Nanobody variants against a RelE/ParE family toxin

A proline at the start of a helix marks this site on a bacterial RelE/ParE family toxin, part of a type II toxin-antitoxin system. The site continues across neighbouring strands to a loop bearing a phenylalanine. The binder is a 123-residue nanobody. All structures and binding effects here are computed, not measured.

Target sequence: MKREVVLSPAATRQFRALRAYDQGLLREAMKTQLQDDDAMQENRNRFRLRRPSEFADFELRARDLRVFYRVAQDQVQVALIGRKRGNALIVEGRRFVL

Starting nanobody: EVQLVESGGGLVQPGGSLTLSCAASGFTLGSGYVAWYRQAPGKKRELVAGILGHSFTLYMDSVKGRFTISRDNAKNSVYLQMNSLRAEDTAVYYCATDYTTGGRYNFGGEFLWGQGTLVTVSS

Predicted structure:
Amino acid sequence: MKREVVLSPAATRQFRALRAYDQGLLREAMKTQLQDDDAMQENRNRFRLRRPSEFADFELRARDLRVFYRVAQDQVQVALIGRKRGNALIVEGRRFVL
Amino acid sequence: EVQLVESGGGLVQPGGSLTLSCAASGFTLGSGYVAWYRQAPGKKRELVAGILGHSFTLYMDSVKGRFTISRDNAKNSVYLQMNSLRAEDTAVYYCATDYTTGGRYNFGGEFLWGQGTLVTVSS
């Protein structure tokens, strides 16, 4: 059963801040890993977060890109998108510590 | 009318503290993502801190340990506690949220923004 992948306005802003190549990489990863597969089952690209929240229980990894999401009803709800750099996350071009 | 209203800005000396408030009217913030941005004169607006739900927070590296974002759903508000303020923190501060018409996120959707509150850190 396929689920709709929906981006929050925050995730949409973060996605749009990526270069076109990275946007293409993420569209393909979200389609194959979240929409067309079981987004709740861990694999080499999908991991359950160590500290889940009511907004994100999982992360999807596409190279150094990170997509934080949860599954609710028939949707995969993407709350945040960033780029991993060491122990930090680059969000909208700035370095953030979680 | 659906809006966010920031308050709590002002003039403060270096090392001082301020609490910014972001109150929603015409809708319920709930557990939605809320972020604080700031814009200094001649600079681009930049993300400072964000909160998803009650406990998932992120902070710009230069403010971690000095700023704390929090949420009070009973008051339909989000706060930014700013301690140990520096001249570089001088900016107009805006809050923004993942409000979407009809309660559904849209690909390419837009934040709802407040009008901003000025913070000046000066001797």

Residues are numbered sequentially along each chain, not by an antibody scheme. Each variant is made from the current lead, initially the starting nanobody, and compared with it.

1. Does F111V bring about stronger binding than that of the current lead? Prediction: No, binding weakens. In CDR3, F111 rests against P9, A10 and R13 of the target helix. The variant has no reliably modelled pose, but valine is probably too short to cover that surface.

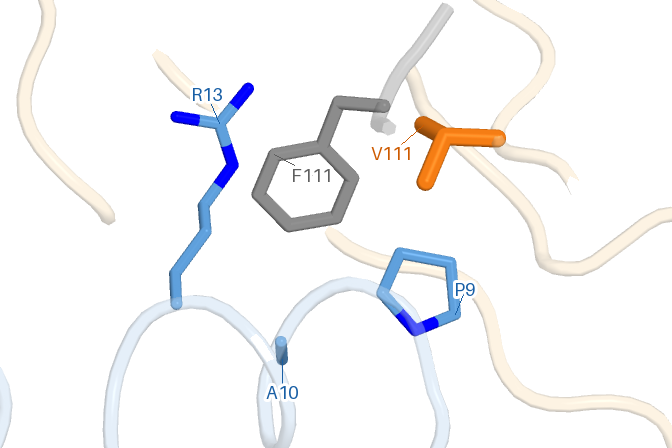
F111V beside target P9, A10 and R13, with the old side chain gray, the new one orange and target residues blue. Only one of the repeated predictions is pictured each time, with dashes for its possible hydrogen bonds; the description keeps to bonds found in a majority of the models.

2. Were the binder to carry G53M, D98L and Y105V, how would it fare? Prediction: Likely worse than the current lead. G53 in CDR2 grazes target F55. In CDR3, D98 hydrogen-bonds to target S8 and the A10 backbone, while Y105 lies against target S8 and P9. Leucine cannot make those bonds and valine offers less surface, though no dependable pose shows which mutation matters.

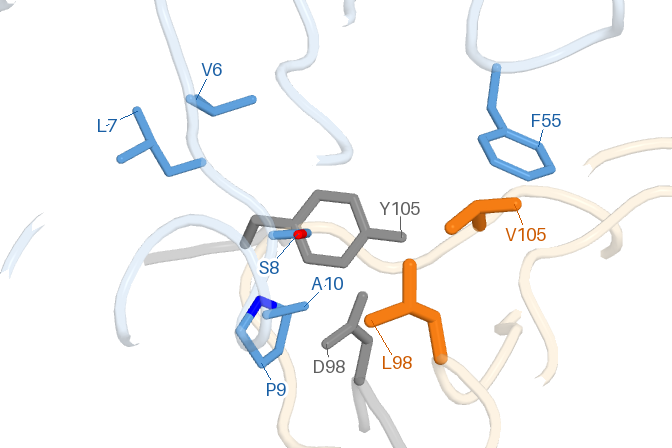
D98L and Y105V near target S8, P9 and A10.

3. Verdict on D98Q? Prediction: Detrimental. The variant cannot be placed with confidence. Glutamine can still hydrogen-bond, but it is longer and uncharged, which suggests that aspartate's short, negative side chain suits the exposed backbone at the start of the target helix.

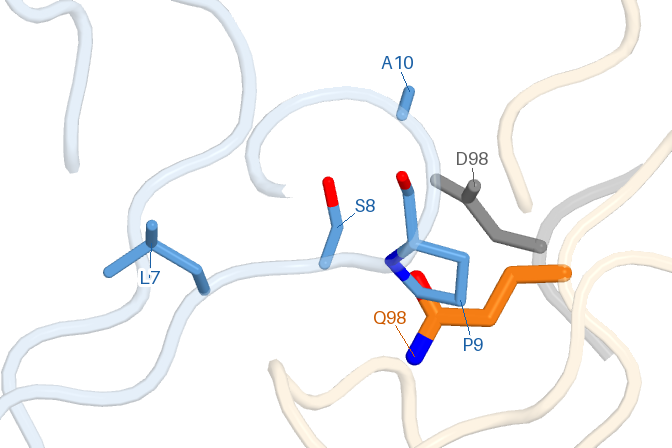
D98Q laid onto the earlier pose, with target S8, P9 and A10.

4. What verdict would you give T57I, D98R and F111L? Prediction: Unfavourable; binding goes down. T57 in CDR2 only brushes target L98, whereas the other two positions meet the helix. The new contacts are uncertain. Arginine reverses the aspartate's charge and leucine removes an aromatic face, so either could contribute.

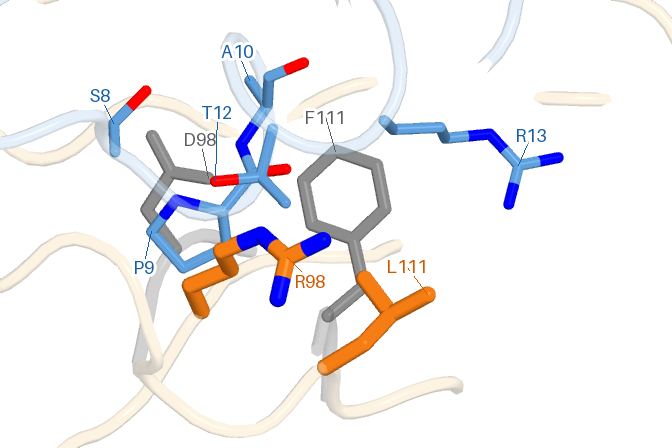
D98R and F111L laid onto the earlier pose, near target P9, A10 and R13.

5. How would you categorise D98L, N106S and F111L? Prediction: Affinity-reducing. N106 in CDR3 has little contact to lose, merely skimming target L7. No trustworthy pose emerges, and the likelier cost lies in replacing the aspartate and phenylalanine that both sit against target P9.

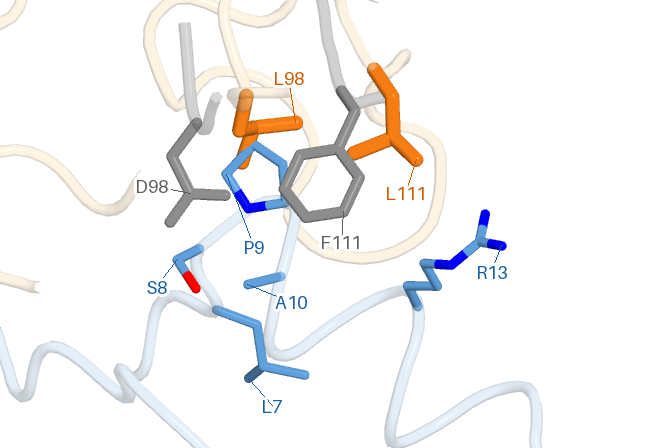
D98L and F111L laid onto the earlier pose, near target S8, P9 and R13.

6. Do G32K, Y59G and D98S strengthen binding? Prediction: No, binding weakens. G32 in CDR1 lightly touches target F55, and Y59 in CDR2 pairs its backbone with target V97. Glycine may loosen that pairing, and serine lacks the aspartate's charge. Without a settled pose, these remain guesses.

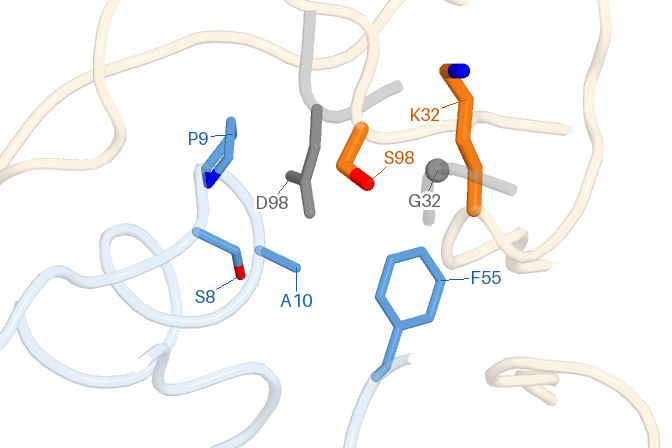
D98S and G32K with target S8, P9, A10 and F55.

7. How would the binder fare with G32L, L58M and Y59E? Prediction: Likely better than the current lead. In CDR2, M58 keeps leucine's contacts with target L80 and F96 and adds V91, while binder H54 gains contact with target E54. L32 has no steady partner, E59 loses the backbone bond to target V97, and binder D98 loses its bond to target S8. Flexible methionine may fit the hydrophobic strands well enough to outweigh these losses, though its effect is not isolated. All three mutations carry forward.

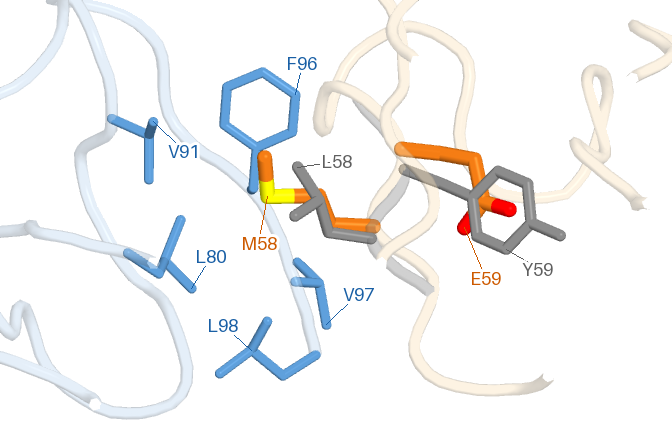
L58M and Y59E with target L80, V91, F96 and V97.

8. Verdict on Y33T, D98P and N106P? Prediction: Strongly detrimental. In the current lead, Y33 of CDR1 leans on target A10, D98 bonds to that residue's backbone, and N106 skims target L7 to P9. The variant finds no convincing pose. Threonine removes a ring from the interface, and two prolines may distort CDR3.

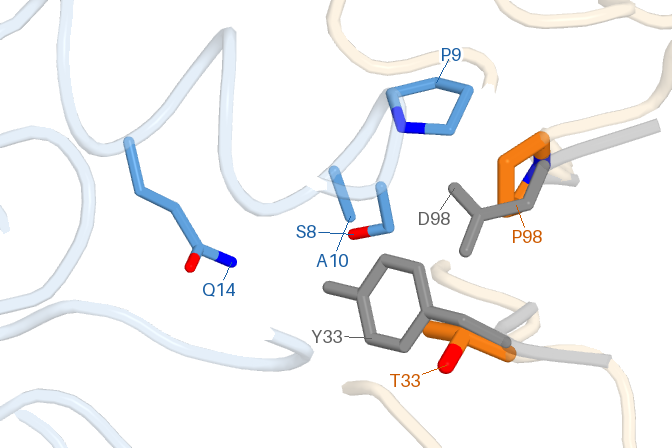
Y33T and D98P laid onto the earlier pose, near target S8, P9 and A10.

9. What verdict would you give Y33F, M58E and G108D? Prediction: Unfavourable; binding falls sharply. Phenylalanine retains the ring that meets target A10, and G108 in CDR3 only grazes target T12. M58E is a natural suspect, since it brings a charge to the position facing target L80, V91 and F96. The pose is unresolved, however, and the other mutations may contribute.

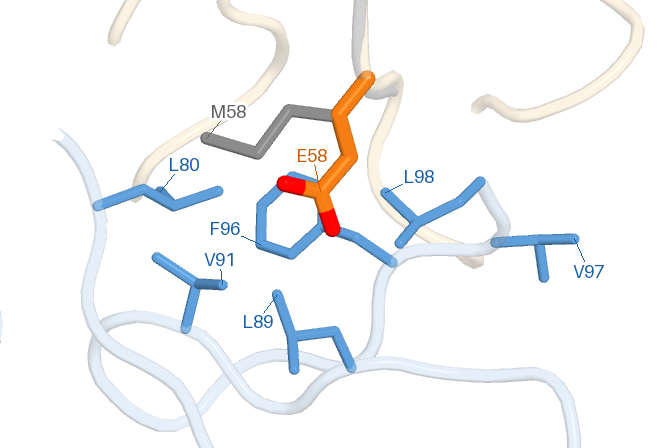
M58E laid onto the earlier pose, with target L80, V91 and F96.

10. How would you categorise H54K, M58T and N106A? Prediction: Affinity-reducing. H54 in CDR2 hydrogen-bonds to target E54, M58 covers the hydrophobic strands, and N106 is peripheral. Lysine could in principle suit the glutamate, but threonine probably falls short of methionine's reach. No reliable pose is available to check this.

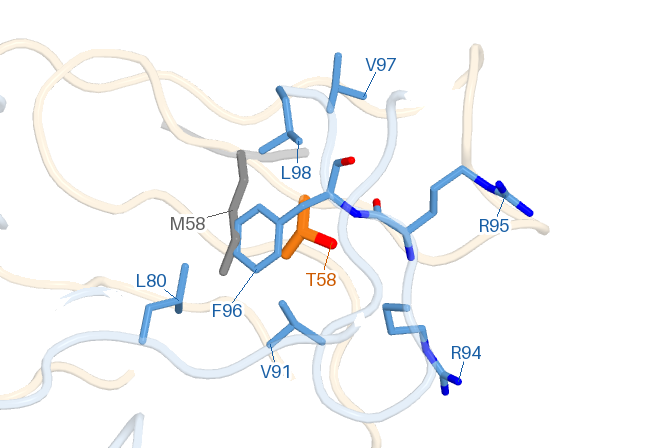
M58T with target L80, V91, F96 and L98.

11. Does G109Q bring about stronger binding? Prediction: Yes, stronger binding results. This CDR3 position only brushes target P9 before and after, so local contacts do not explain the gain. The pose shifts: binder Y33 reaches target L80, binder F56 moves from target F55 to F68, and binder E59 bonds to the backbone of target V97. Binder L52 and H54 lose their packing against target F55 and E54, respectively. G109Q joins the current lead.

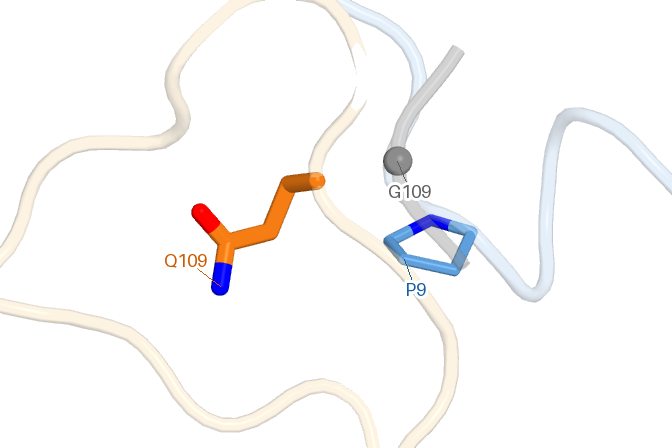
G109Q beside target P9, with the old binder laid onto the new pose.

12. Were the binder to carry L32G, L52W and E59Y, how would it fare? Prediction: Likely better than the current lead. In CDR2, L52 touches target F68 and A79, whereas W52 spans target F55 and L80. Binder F56 returns from target F68 to F55, binder H54 gains a backbone hydrogen bond with target E54, and binder M58 reaches target L98. Binder Y33 and L47 let go of target L80 and V91, respectively. Position 32 still lacks a steady partner and position 59 keeps its backbone bond, so the broad tryptophan ring is a plausible, though not isolated, cause. All three mutations are kept.

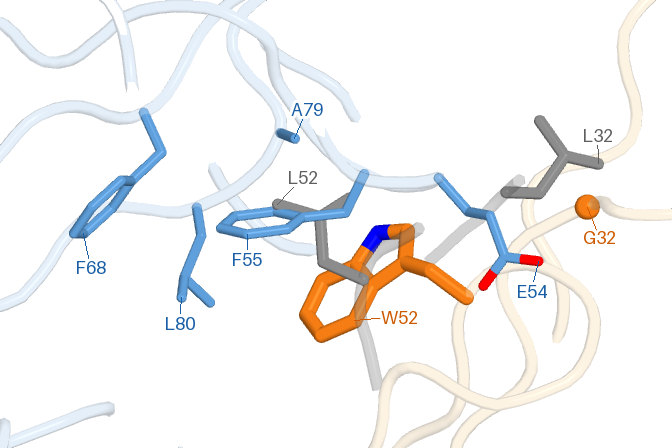
L52W and L32G with target F55, F68, A79 and L80.

13. Verdict on S31N, M58L and E110F? Prediction: Strongly detrimental. L58 holds target L80 and L98 but loses F96. N31 in CDR1 gains only a glancing contact with target E54. In CDR3, F110 still skims target P9 but gives up glutamate's faint contact with target R16. Poorer packing and lost charge attraction may both count.

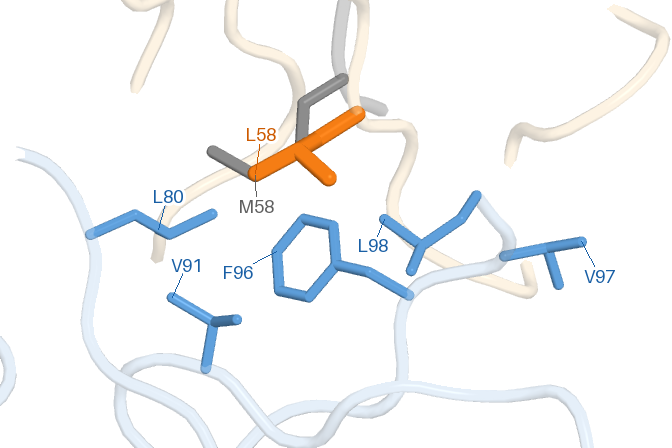
M58L with target L80, F96 and L98.

14. What verdict would you give W52R, S55R and F56L? Prediction: Unfavourable; binding drops steeply. R52 retains target F55 but not L80. Binder S55 and F56 make backbone hydrogen bonds with target E54, and F56 also rests on target S53 and F55; neither replacement keeps a steady contact. Binder H54 loses its bond to target E54, and binder Y37 its packing against target E92. CDR2 appears to lose most of its hold on the target loop.

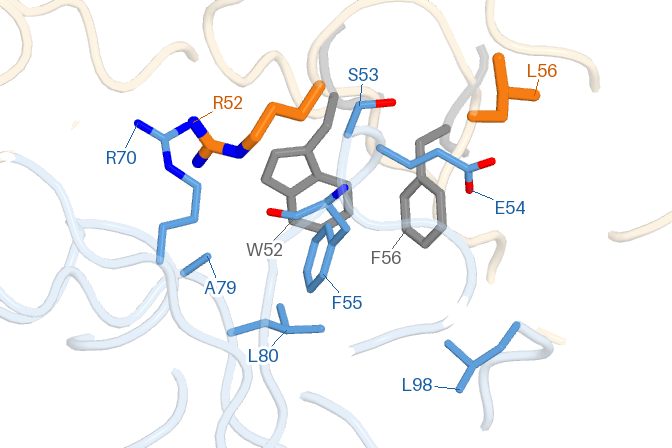
W52R and F56L with target S53, E54, F55 and L80.

15. How would you categorise W52L alone? Prediction: Strongly affinity-reducing. Leucine touches target F55 and A79 but misses L80. Binder H54 loses its bond to target E54, and binder M58 leaves target L98. New contacts, including binder F56 with target L80 and binder D98 with target S8, apparently cannot compensate. This single mutation points to the importance of the tryptophan itself.

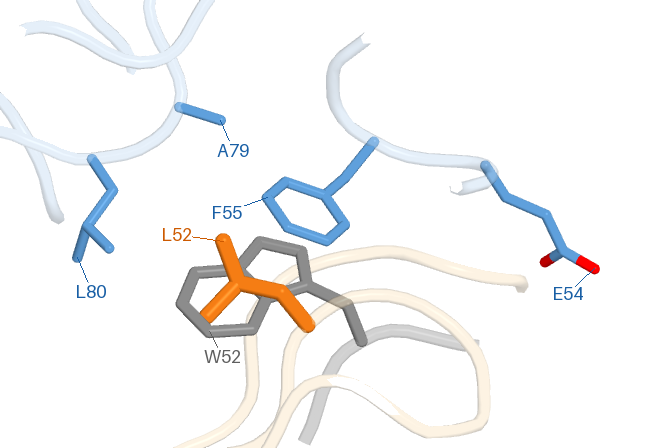
W52L with target E54, F55, A79 and L80.

16. Does W52M strengthen binding? Prediction: No, binding weakens greatly. Methionine keeps target F55 but loses L80, while binder M58 and M60 slip off target L98 and R94, respectively. Binder D98 gains contacts with target S8 and A10, yet a flexible hydrophobic chain seems a poor substitute for a broad, rigid ring.

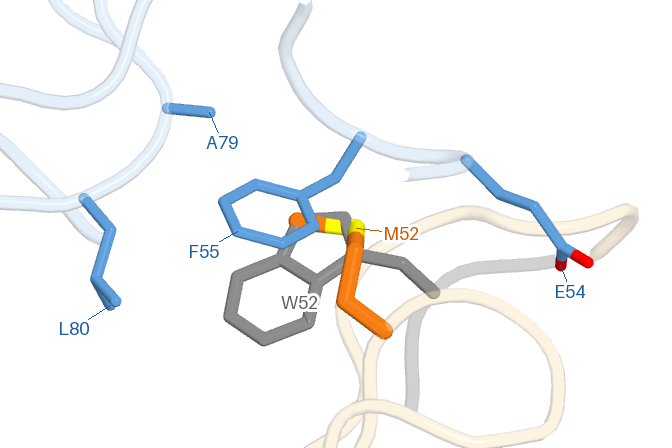
W52M with target E54, F55, A79 and L80.

The best design is variant 12, predicted to bind far better than the start. Its net mutations are L52W, L58M and G109Q.

Final sequence: EVQLVESGGGLVQPGGSLTLSCAASGFTLGSGYVAWYRQAPGKKRELVAGIWGHSFTMYMDSVKGRFTISRDNAKNSVYLQMNSLRAEDTAVYYCATDYTTGGRYNFGQEFLWGQGTLVTVSS

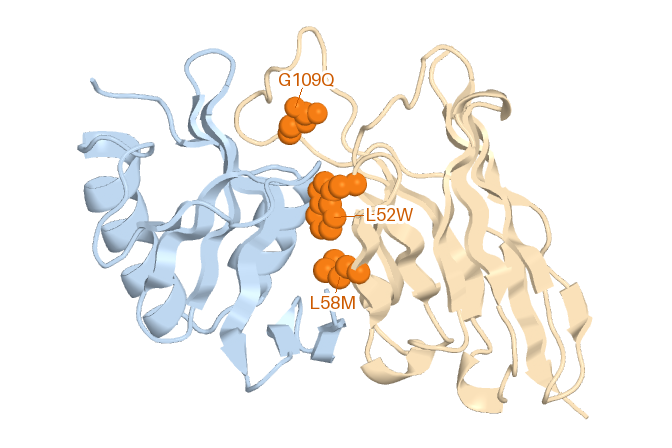
The final complex, with the target pale blue, the binder pale orange and side chains that differ from the start as orange spheres.

What does this target want from a binder? At its loop and strands, the predictions favor tryptophan at binder position 52, bridging target F55 and L80, and probably methionine at 58, covering target L80, F96 and L98. Binder residues 54 to 56 add backbone hydrogen bonds with target E54. Binder Y59 and D61 pair with the backbone of target V97 and R95, while binder E46 and D61 form salt bridges with target R94 and R95, although neither acid is varied here.

At the helix around target P9, the predictions favor a short acid at binder position 98, an aromatic ring at 111 and, for unclear reasons, glutamine over glycine at 109. They argue against replacing binder W52 with leucine or methionine, shrinking F111 or substituting D98. Less directly, through combined mutations, they also disfavor short or charged residues at 58 and prolines in CDR3.